Target, type III pantothenate kinase from Piscirickettsiaceae (possibly one domain of it): MLIFFELGNSQLKAATILKGNYQFLGSVRHDAILSGEFIESFNLNEQNPTAVYVSSVAPSQLNAALTEVIQQHFKLYPTFLATQPSCCGIECGYEKFDQFGVDRWMAILGACSGSNKPTFIVDAGTALTVDAVIDKKHIGGFIVPGLGLMRDSLLKNTALSEQSLVLQSVQDGLLAKDTAGGVMGGTLYMLGSYLNSLLVDLELETGRKFDCIGTGGDFLSLKPVLDKPYNYVEDLTLRGMKEVIESL
Starting binder, a nanobody, numbered sequentially along the chain: QVQLQESGGGLVQAGGSLRLSCAASEHTSSFAAMGWFRQAPGKEREFVAAISRALDVTYYADSVKGRFTISRDNAKRTQYLQMSSLKPEDTAVYYCAALSYFKQVNPPENYDYWGQGTQVTVSS

Structure prediction before any mutation:
Amino acid sequence: MLIFFELGNSQLKAATILKGNYQFLGSVRHDAILSGEFIESFNLNEQNPTAVYVSSVAPSQLNAALTEVIQQHFKLYPTFLATQPSCCGIECGYEKFDQFGVDRWMAILGACSGSNKPTFIVDAGTALTVDAVIDKKHIGGFIVPGLGLMRDSLLKNTALSEQSLVLQSVQDGLLAKDTAGGVMGGTLYMLGSYLNSLLVDLELETGRKFDCIGTGGDFLSLKPVLDKPYNYVEDLTLRGMKEVIESL
Amino acid sequence: QVQLQESGGGLVQAGGSLRLSCAASEHTSSFAAMGWFRQAPGKEREFVAAISRALDVTYYADSVKGRFTISRDNAKRTQYLQMSSLKPEDTAVYYCAALSYFKQVNPPENYDYWGQGTQVTVSS
């Protein structure tokens, strides 16, 4: 059995490979890492993996805590993955590949391994990221604040309160008529319009049509404001980690 | 082609400190991890410490946790093993090693490149 962990900004996700069978195990919050509770939460108490792989964008304290629990419970040293200049027939488009986030790299590999179609990849996490791949080449991408960060910024830097973000009316037009609808609807409209226009402009610039893939905790909240169909893959980064290990 | 050269070994009193260095002919970011192993006479080569390219995650054998610190300086193509509170049982030849692929850091058979070793002797 192989175990895969994705340690994001707010959640730990896990998957296994047992006898060639991939299984997504779900997610837990970061507080389950320090306590070691994630082992039980993922039903890993009685498992005997031969290797454990980690992809992380978390602070060093959480990485060390995760490593310590894995070492104590499984008697294994987990292997941390990093961005590569290329893998799985796909080239990283950043001039300095080691500056490209490992989470974005794994999402590209999860989305594009085994496909030759141009692909537009959206990760609606703590940050919202966009990446595009044409002919097995990552052609670049963007980073903006995700829904949560934009809304948190309004709470921290204005006179808004958490109570003012409680919806008070049903929205029956484009514009909201209360503060909660203004913040919630405005942030959704901003990211939806951004993604829709970016895809249109990219298709015009390249002359190519893109398959669209979405992931991240906030993606399903964005879906109603997107013009194109997206294939939602909750475990996209973990699937990318699988592709890296299978290429070895 | 890839060459690793250890330095900084020697004789030290019990409770003392020593810093080992490992110079690489290639940039240390070319490897998935860099490690230290040791071999006492009549014993098998054992894992001491490793540092991964991914986030500089550090790994230590239980016998050296809290006493040894591994680090690297990518610009100098060098990794370091700071050894403190040395004991006679730490006496061994210490080897620097490089791991090219994402594999576990503790099996010596996973490592593709090895230094010639440097002797560390801890007197009682």

The enzyme catalyses the first step of coenzyme A synthesis. The site on it is a largely greasy loop, Y77, P78, T79, F80, L81 and A82, with Q84 just beyond. A helix beside it offers more polar residues: S60, N63, T67, E68 and Q71. T50 lies at one edge, and V244 and L248 come from near the end of the chain.

The starting binder meets this site mainly with CDR2 and CDR3. In CDR2, A54 and V57 touch F80, while Y59 lies against Y77 and P78. In CDR3, F102 reaches L81, A82, Q84 and V244. The framework adds F47 against Y77 and a salt bridge from K65 to E68.

Every structure and every outcome below comes from a structure prediction model; nothing here is measured. Each step is tried on the running best, which begins as the starting binder.

Step 1. Will S to D at position 52, Y to W at position 59 and V to I at position 105 let the binder engage the target more strongly?

Result: No, less strongly, by prediction; the running best stays. In CDR2, S52 only grazes the target's F80, but Y59 contacts Y77 and P78 and its side chain hydrogen-bonds to the backbone of P78. V105, in CDR3, also touches Y77. The model finds no dependable placement for the variant, so its new contacts cannot be read. One possible reason is that tryptophan is bulkier than tyrosine and lacks its hydroxyl, but the three substitutions are not separated.

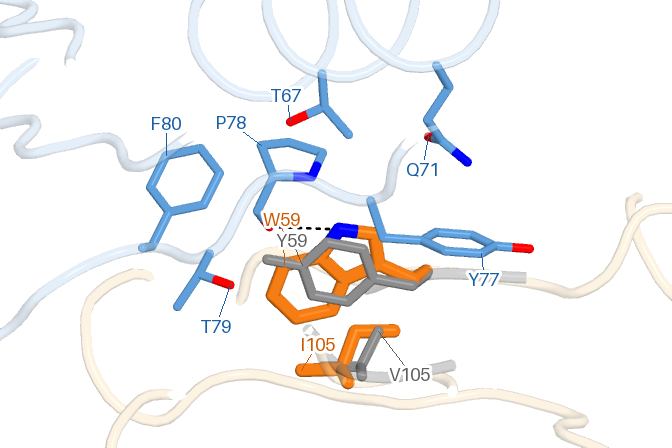
Y to W at position 59 and V to I at position 105, near target residues T67, Y77, P78 and F80; old side chains are gray, new ones orange and target residues blue. Here and below, any dashes link polar atoms that lie close in one sampled model; some don't hold up in repeat predictions, and the text doesn't count them.

Step 2. Is the interaction with the target likely to be reinforced by A to P at position 54 and K to Q at position 103?

Result: No, it is likely to be badly undermined, and the running best stays. A54, in CDR2, rests on the target's F80 and A82; K103, in CDR3, uses its backbone to hydrogen-bond to T79. The variant's pose is too uncertain to show what replaces these contacts. Proline is still nonpolar, so a simple polarity clash does not account for the result.

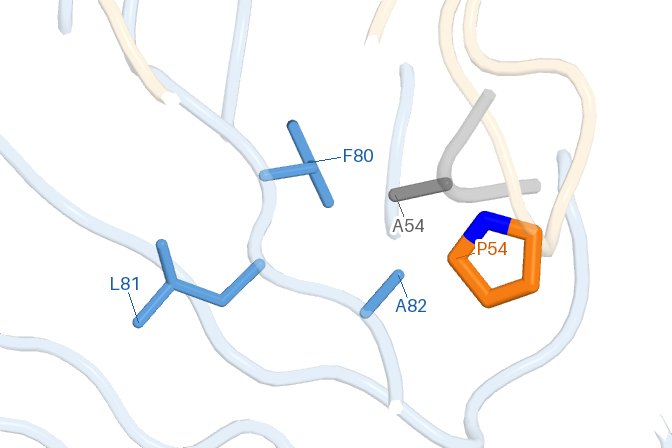
A to P at position 54, with target residues F80, L81 and A82.

Step 3. Does A to K at position 54 together with N to Q at position 106 weaken binding?

Result: Yes, by a wide margin in the prediction; the running best stays. A54 sits in CDR2 against F80 and A82 of the target, and N106 in CDR3 against Y77. No reliable pose emerges for the variant. Lysine would bring a long, charged chain to a small, greasy contact, which may be part of the trouble, though the change at 106 could contribute too.

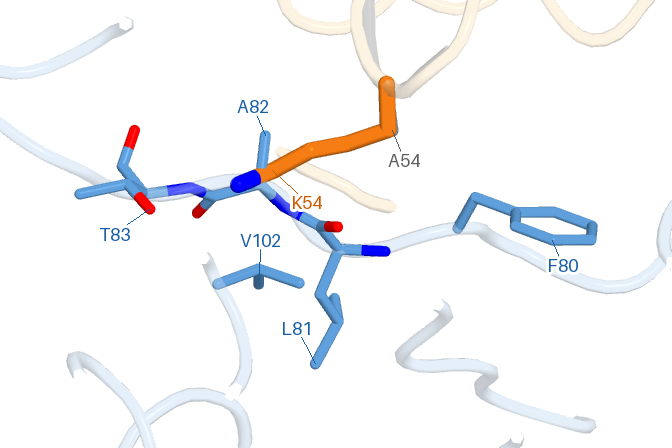
A to K at position 54, the variant laid onto the earlier design's pose, near target residues F80, L81, A82 and T83.

Step 4. Will L to G at position 55, F to L at position 102 and N to G at position 106 let the binder engage the target more strongly?

Result: No, far less strongly, the model predicts, so the running best stays. L55, in CDR2, touches the target's S56. In CDR3, F102 covers L81, A82, Q84 and V244, while N106 meets Y77. The variant's own contacts remain unresolved. Leucine keeps position 102 greasy but loses the aromatic ring, a plausible cost that cannot be separated from the two glycines.

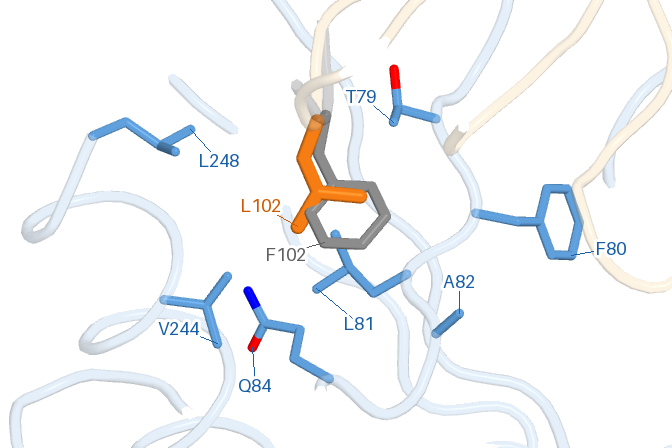
F to L at position 102, near target residues L81, A82, Q84 and V244.

Step 5. Is the interaction with the target likely to be reinforced by A to P at position 54, L to G at position 55 and K to Q at position 103?

Result: Yes, likely reinforced, and this variant becomes the running best. In CDR2, P54 now touches L81 as well as F80 and A82. G55 gives up L55's contact with S56, but its backbone hydrogen-bonds to the target's N63. Q103, in CDR3, keeps the backbone bond to T79. V57 and Y59 gain T67, while R53 loses its bond to the backbone of T83 and Y101 loses L248. Step 2 had the same changes at 54 and 103 without G55, so glycine appears to be what makes that pair workable, perhaps because it has no side chain to accommodate.

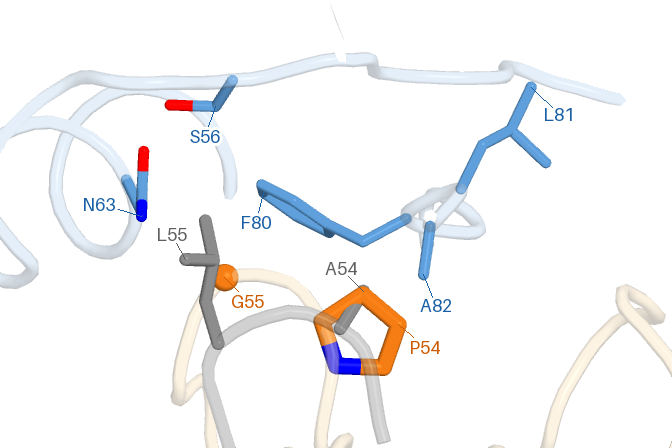
A to P at position 54 and L to G at position 55, with target residues S56, N63, F80, L81 and A82.

Step 6. Does P to D at position 54, D to A at position 56 and Q to N at position 103 weaken binding?

Result: Yes, severely, according to the model; the running best stays. P54 lies against the target's F80, L81 and A82, D56 in the same loop only brushes S60, and Q103 in CDR3 bonds to T79 through its backbone. The variant has no trustworthy pose. A negative charge at 54 probably suits that greasy patch poorly, but the other two changes may matter as well.

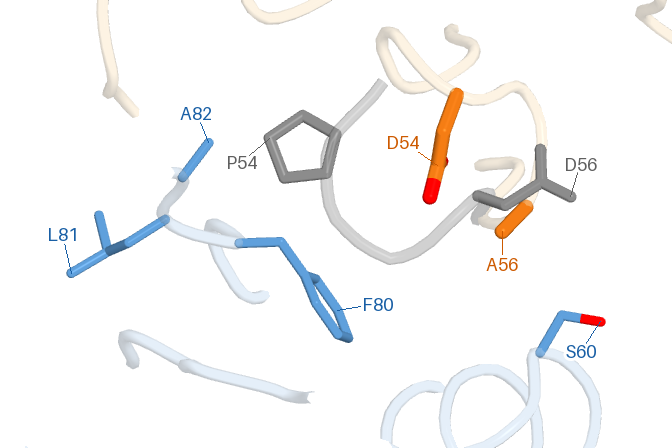
P to D at position 54 and D to A at position 56, the variant laid onto the earlier design's pose, near target residues S60, F80, L81 and A82.

Step 7. Will F to L at position 102 and N to H at position 106 let the binder engage the target more strongly?

Result: No, the prediction is for much weaker engagement, and the running best stays. Both residues are in CDR3: F102 contacts the target's L81, A82 and Q84, and N106 contacts Y77. Again the model commits to no clear placement. The lost aromatic ring at 102 is a likely factor, with histidine at 106 a possible second one.

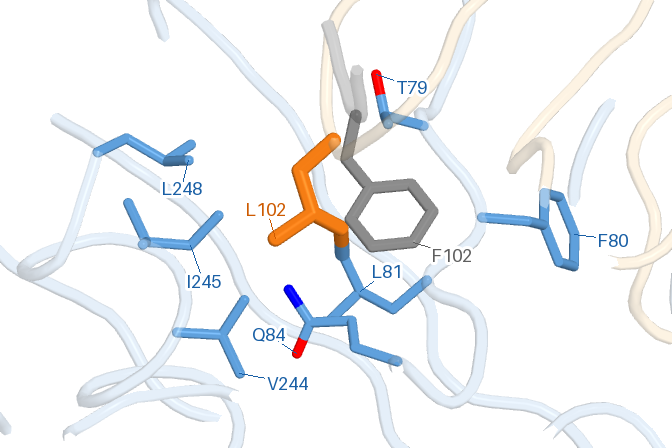
F to L at position 102, near target residues F80, L81, Q84 and V244.

Step 8. Is the interaction with the target likely to be reinforced by G to A at position 55, D to N at position 56 and F to Y at position 102?

Result: No, likely undermined, and heavily; the running best stays. In CDR2, G55 bonds to N63 through its backbone and D56 just reaches S60. In CDR3, F102 lies on L81, A82 and Q84. The variant's contacts cannot be assigned. Tyrosine keeps the ring but adds a polar hydroxyl, which may be unwelcome there; the extra methyl at 55 is another candidate.

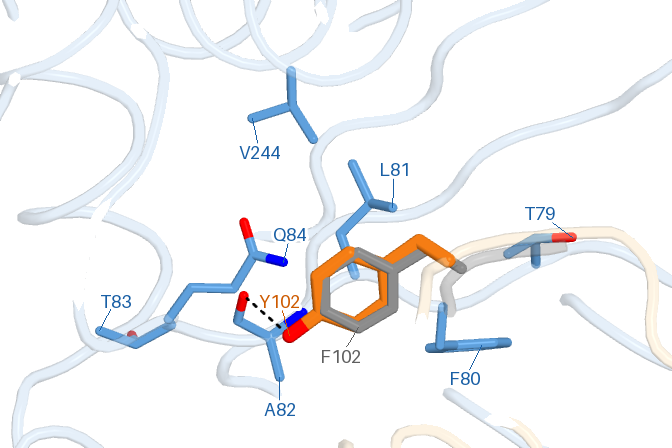
F to Y at position 102, near target residues L81, A82, Q84 and V244.

Step 9. Does A to N at position 32 together with P to V at position 107 weaken binding?

Result: No, it is predicted to strengthen it, and this variant becomes the running best. Position 32 is in CDR1 and 107 in CDR3, and neither residue holds a lasting contact with the target before or after. The one listed change is a loss, the backbone bond from Q103 to T79. The contacts therefore do not explain the gain, and the two substitutions are never tested apart.

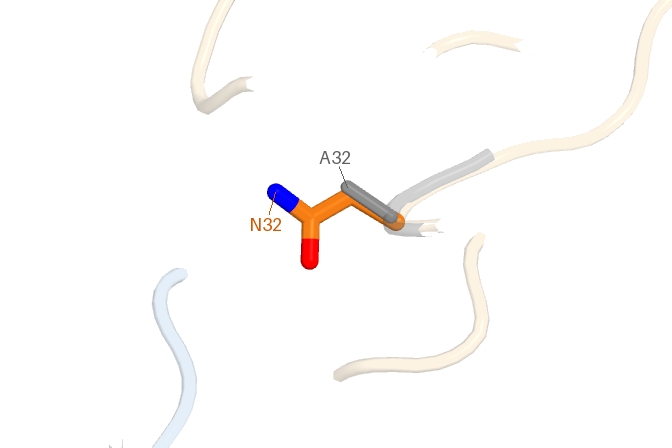
A to N at position 32, with no target residue close enough to be drawn.

Step 10. Will R to E at position 53 and F to N at position 102 let the binder engage the target more strongly?

Result: No, far less strongly, by prediction; the running best stays. R53, in CDR2, has only a slight contact with the target's A82, whereas F102, in CDR3, covers L81, A82, Q84 and V244. The variant yields no dependable pose. Asparagine is small and polar where a large greasy ring had been, a likely loss, although the charge reversal at 53 is untested alone.

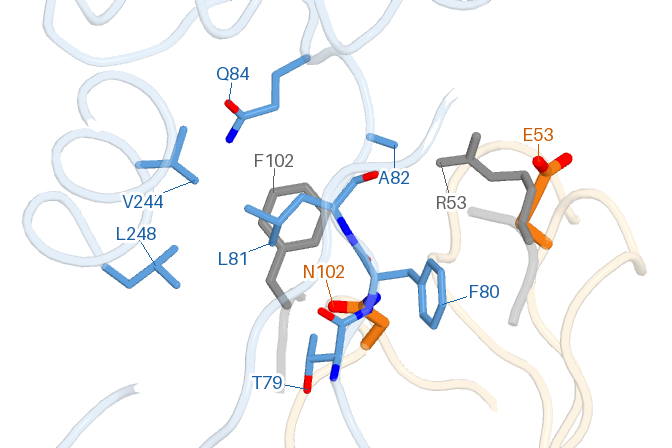
F to N at position 102 and R to E at position 53, the variant laid onto the earlier design's pose, near target residues L81, A82, Q84 and V244.

Step 11. Is the interaction with the target likely to be reinforced by D to N at position 56, Y to E at position 59 and Q to I at position 104?

Result: No, likely undermined to a large degree, so the running best stays. In CDR2, D56 scarcely meets S60, but Y59 touches T67, Y77 and P78 and its side chain bonds to the backbone of P78. In CDR3, the side chain of Q104 bonds to the backbone of T50. What the variant does instead is unclear. Glutamate removes the aromatic ring and adds charge, while isoleucine cannot form a side-chain hydrogen bond; either could hurt.

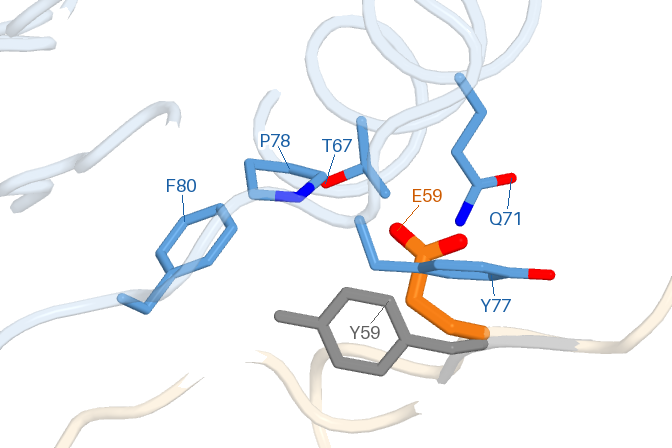
Y to E at position 59, the variant laid onto the earlier design's pose, near target residues T67, Y77, P78 and F80.

Step 12. Does D to N at position 56 together with Y to V at position 59 weaken binding?

Result: Yes, strongly, in the model's estimate; the running best stays. Both positions are in CDR2. D56 makes only a marginal contact with S60, while Y59 holds T67, Y77 and P78, including the bond to P78's backbone. No firm pose is found for the variant. Valine is greasy but small, with neither ring nor hydroxyl, so the change at 59 is the likelier cause, though not a proven one.

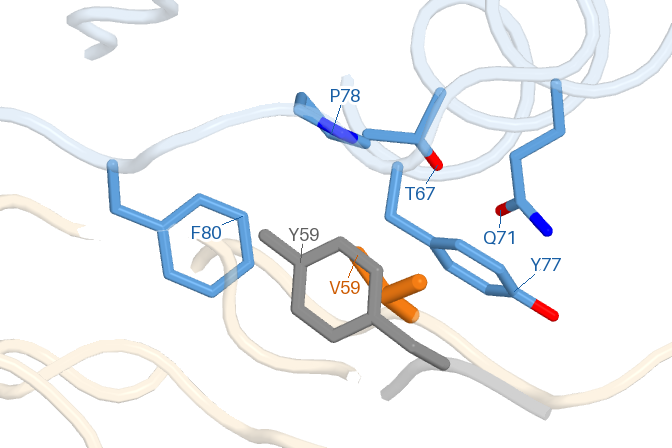
Y to V at position 59, near target residues T67, Y77, P78 and F80.

Step 13. Will P to A at position 54 and Q to K at position 103 let the binder engage the target more strongly?

Result: No, much less strongly, it is predicted, and the running best stays. This restores the starting residues at both positions but leaves G55 in place. Here the new contacts can be read: A54, in CDR2, no longer holds F80, L81 or A82, G55 loses N63 and V57 loses T67. K103, in CDR3, regains the backbone bond to T79, and R53 regains the backbone of T83, yet these do not compensate. Alanine's smaller greasy surface may be one reason.

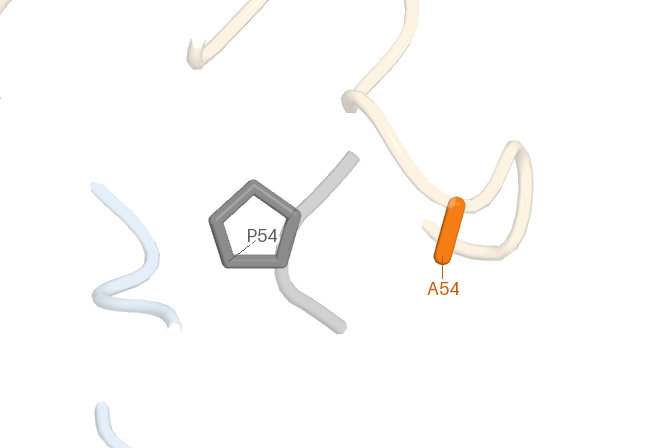
P to A at position 54, the old binder laid onto the new pose, with no target residue close enough to be drawn.

Step 14. Is the interaction with the target likely to be reinforced by Y to W at position 59, F to W at position 102 and N to T at position 106?

Result: No, likely undermined, again by a large margin; the running best stays. Y59, in CDR2, contacts T67, Y77 and P78; in CDR3, F102 contacts L81, A82, Q84 and V244, and N106 contacts Y77. The variant's placement is not reliable. Tryptophan is aromatic but larger than either residue it replaces, so a poor fit is plausible, without showing which position suffers.

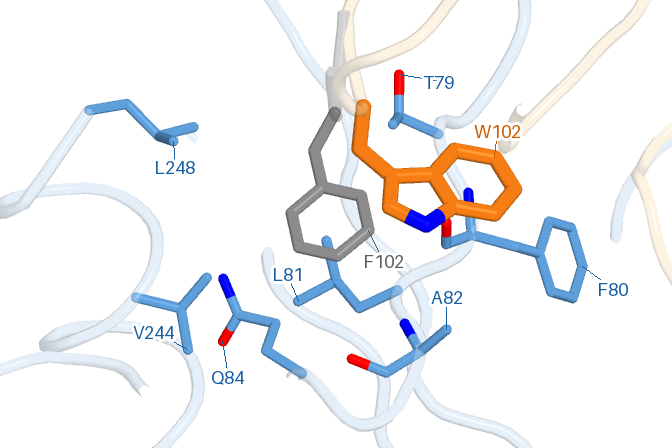
F to W at position 102, the variant laid onto the earlier design's pose, near target residues L81, A82, Q84 and V244.

The best design overall is the one from step 9, predicted to be far better than the starting binder. It carries N32, P54, G55, Q103 and V107.

Final binder: QVQLQESGGGLVQAGGSLRLSCAASEHTSSFNAMGWFRQAPGKEREFVAAISRPGDVTYYADSVKGRFTISRDNAKRTQYLQMSSLKPEDTAVYYCAALSYFQQVNVPENYDYWGQGTQVTVSS

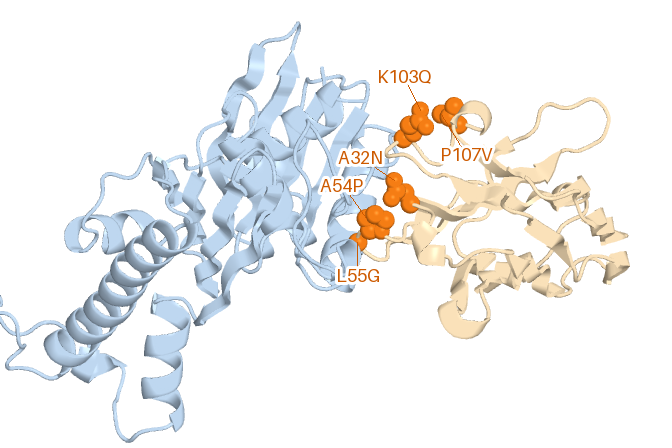
The whole final complex, with the target pale blue, the binder pale orange and the side chains that differ from the start as orange spheres.

What does this target want from a binder? The predictions favor a greasy, aromatic centre with a few well-placed polar contacts. At 102, phenylalanine is the residue to keep: leucine, tyrosine, asparagine and tryptophan all appear in losing variants, though always with other changes. At 59, tyrosine offers both a ring for Y77 and P78 and a side-chain bond to P78's backbone; tryptophan, glutamate and valine all lose, again in company.

CDR2 is best treated as a unit. Proline at 54 fails with leucine at 55 and succeeds with glycine there, while restoring alanine at 54 and lysine at 103 beside that glycine fails. Charge at 54 also looks unwise against F80, L81 and A82. At 103, the backbone bond to T79 is a poor guide: it disappears in a better variant and returns in a worse one.

Some contacts are simply worth preserving: F47 and V105 against Y77, Q104's bond to T50 and K65's salt bridge with E68. N106 also merits caution, since glutamine, glycine, histidine and threonine there all occur in losing combinations. Finally, the gain with N32 and V107 is a reminder that residues away from the target can matter for reasons the contacts do not reveal.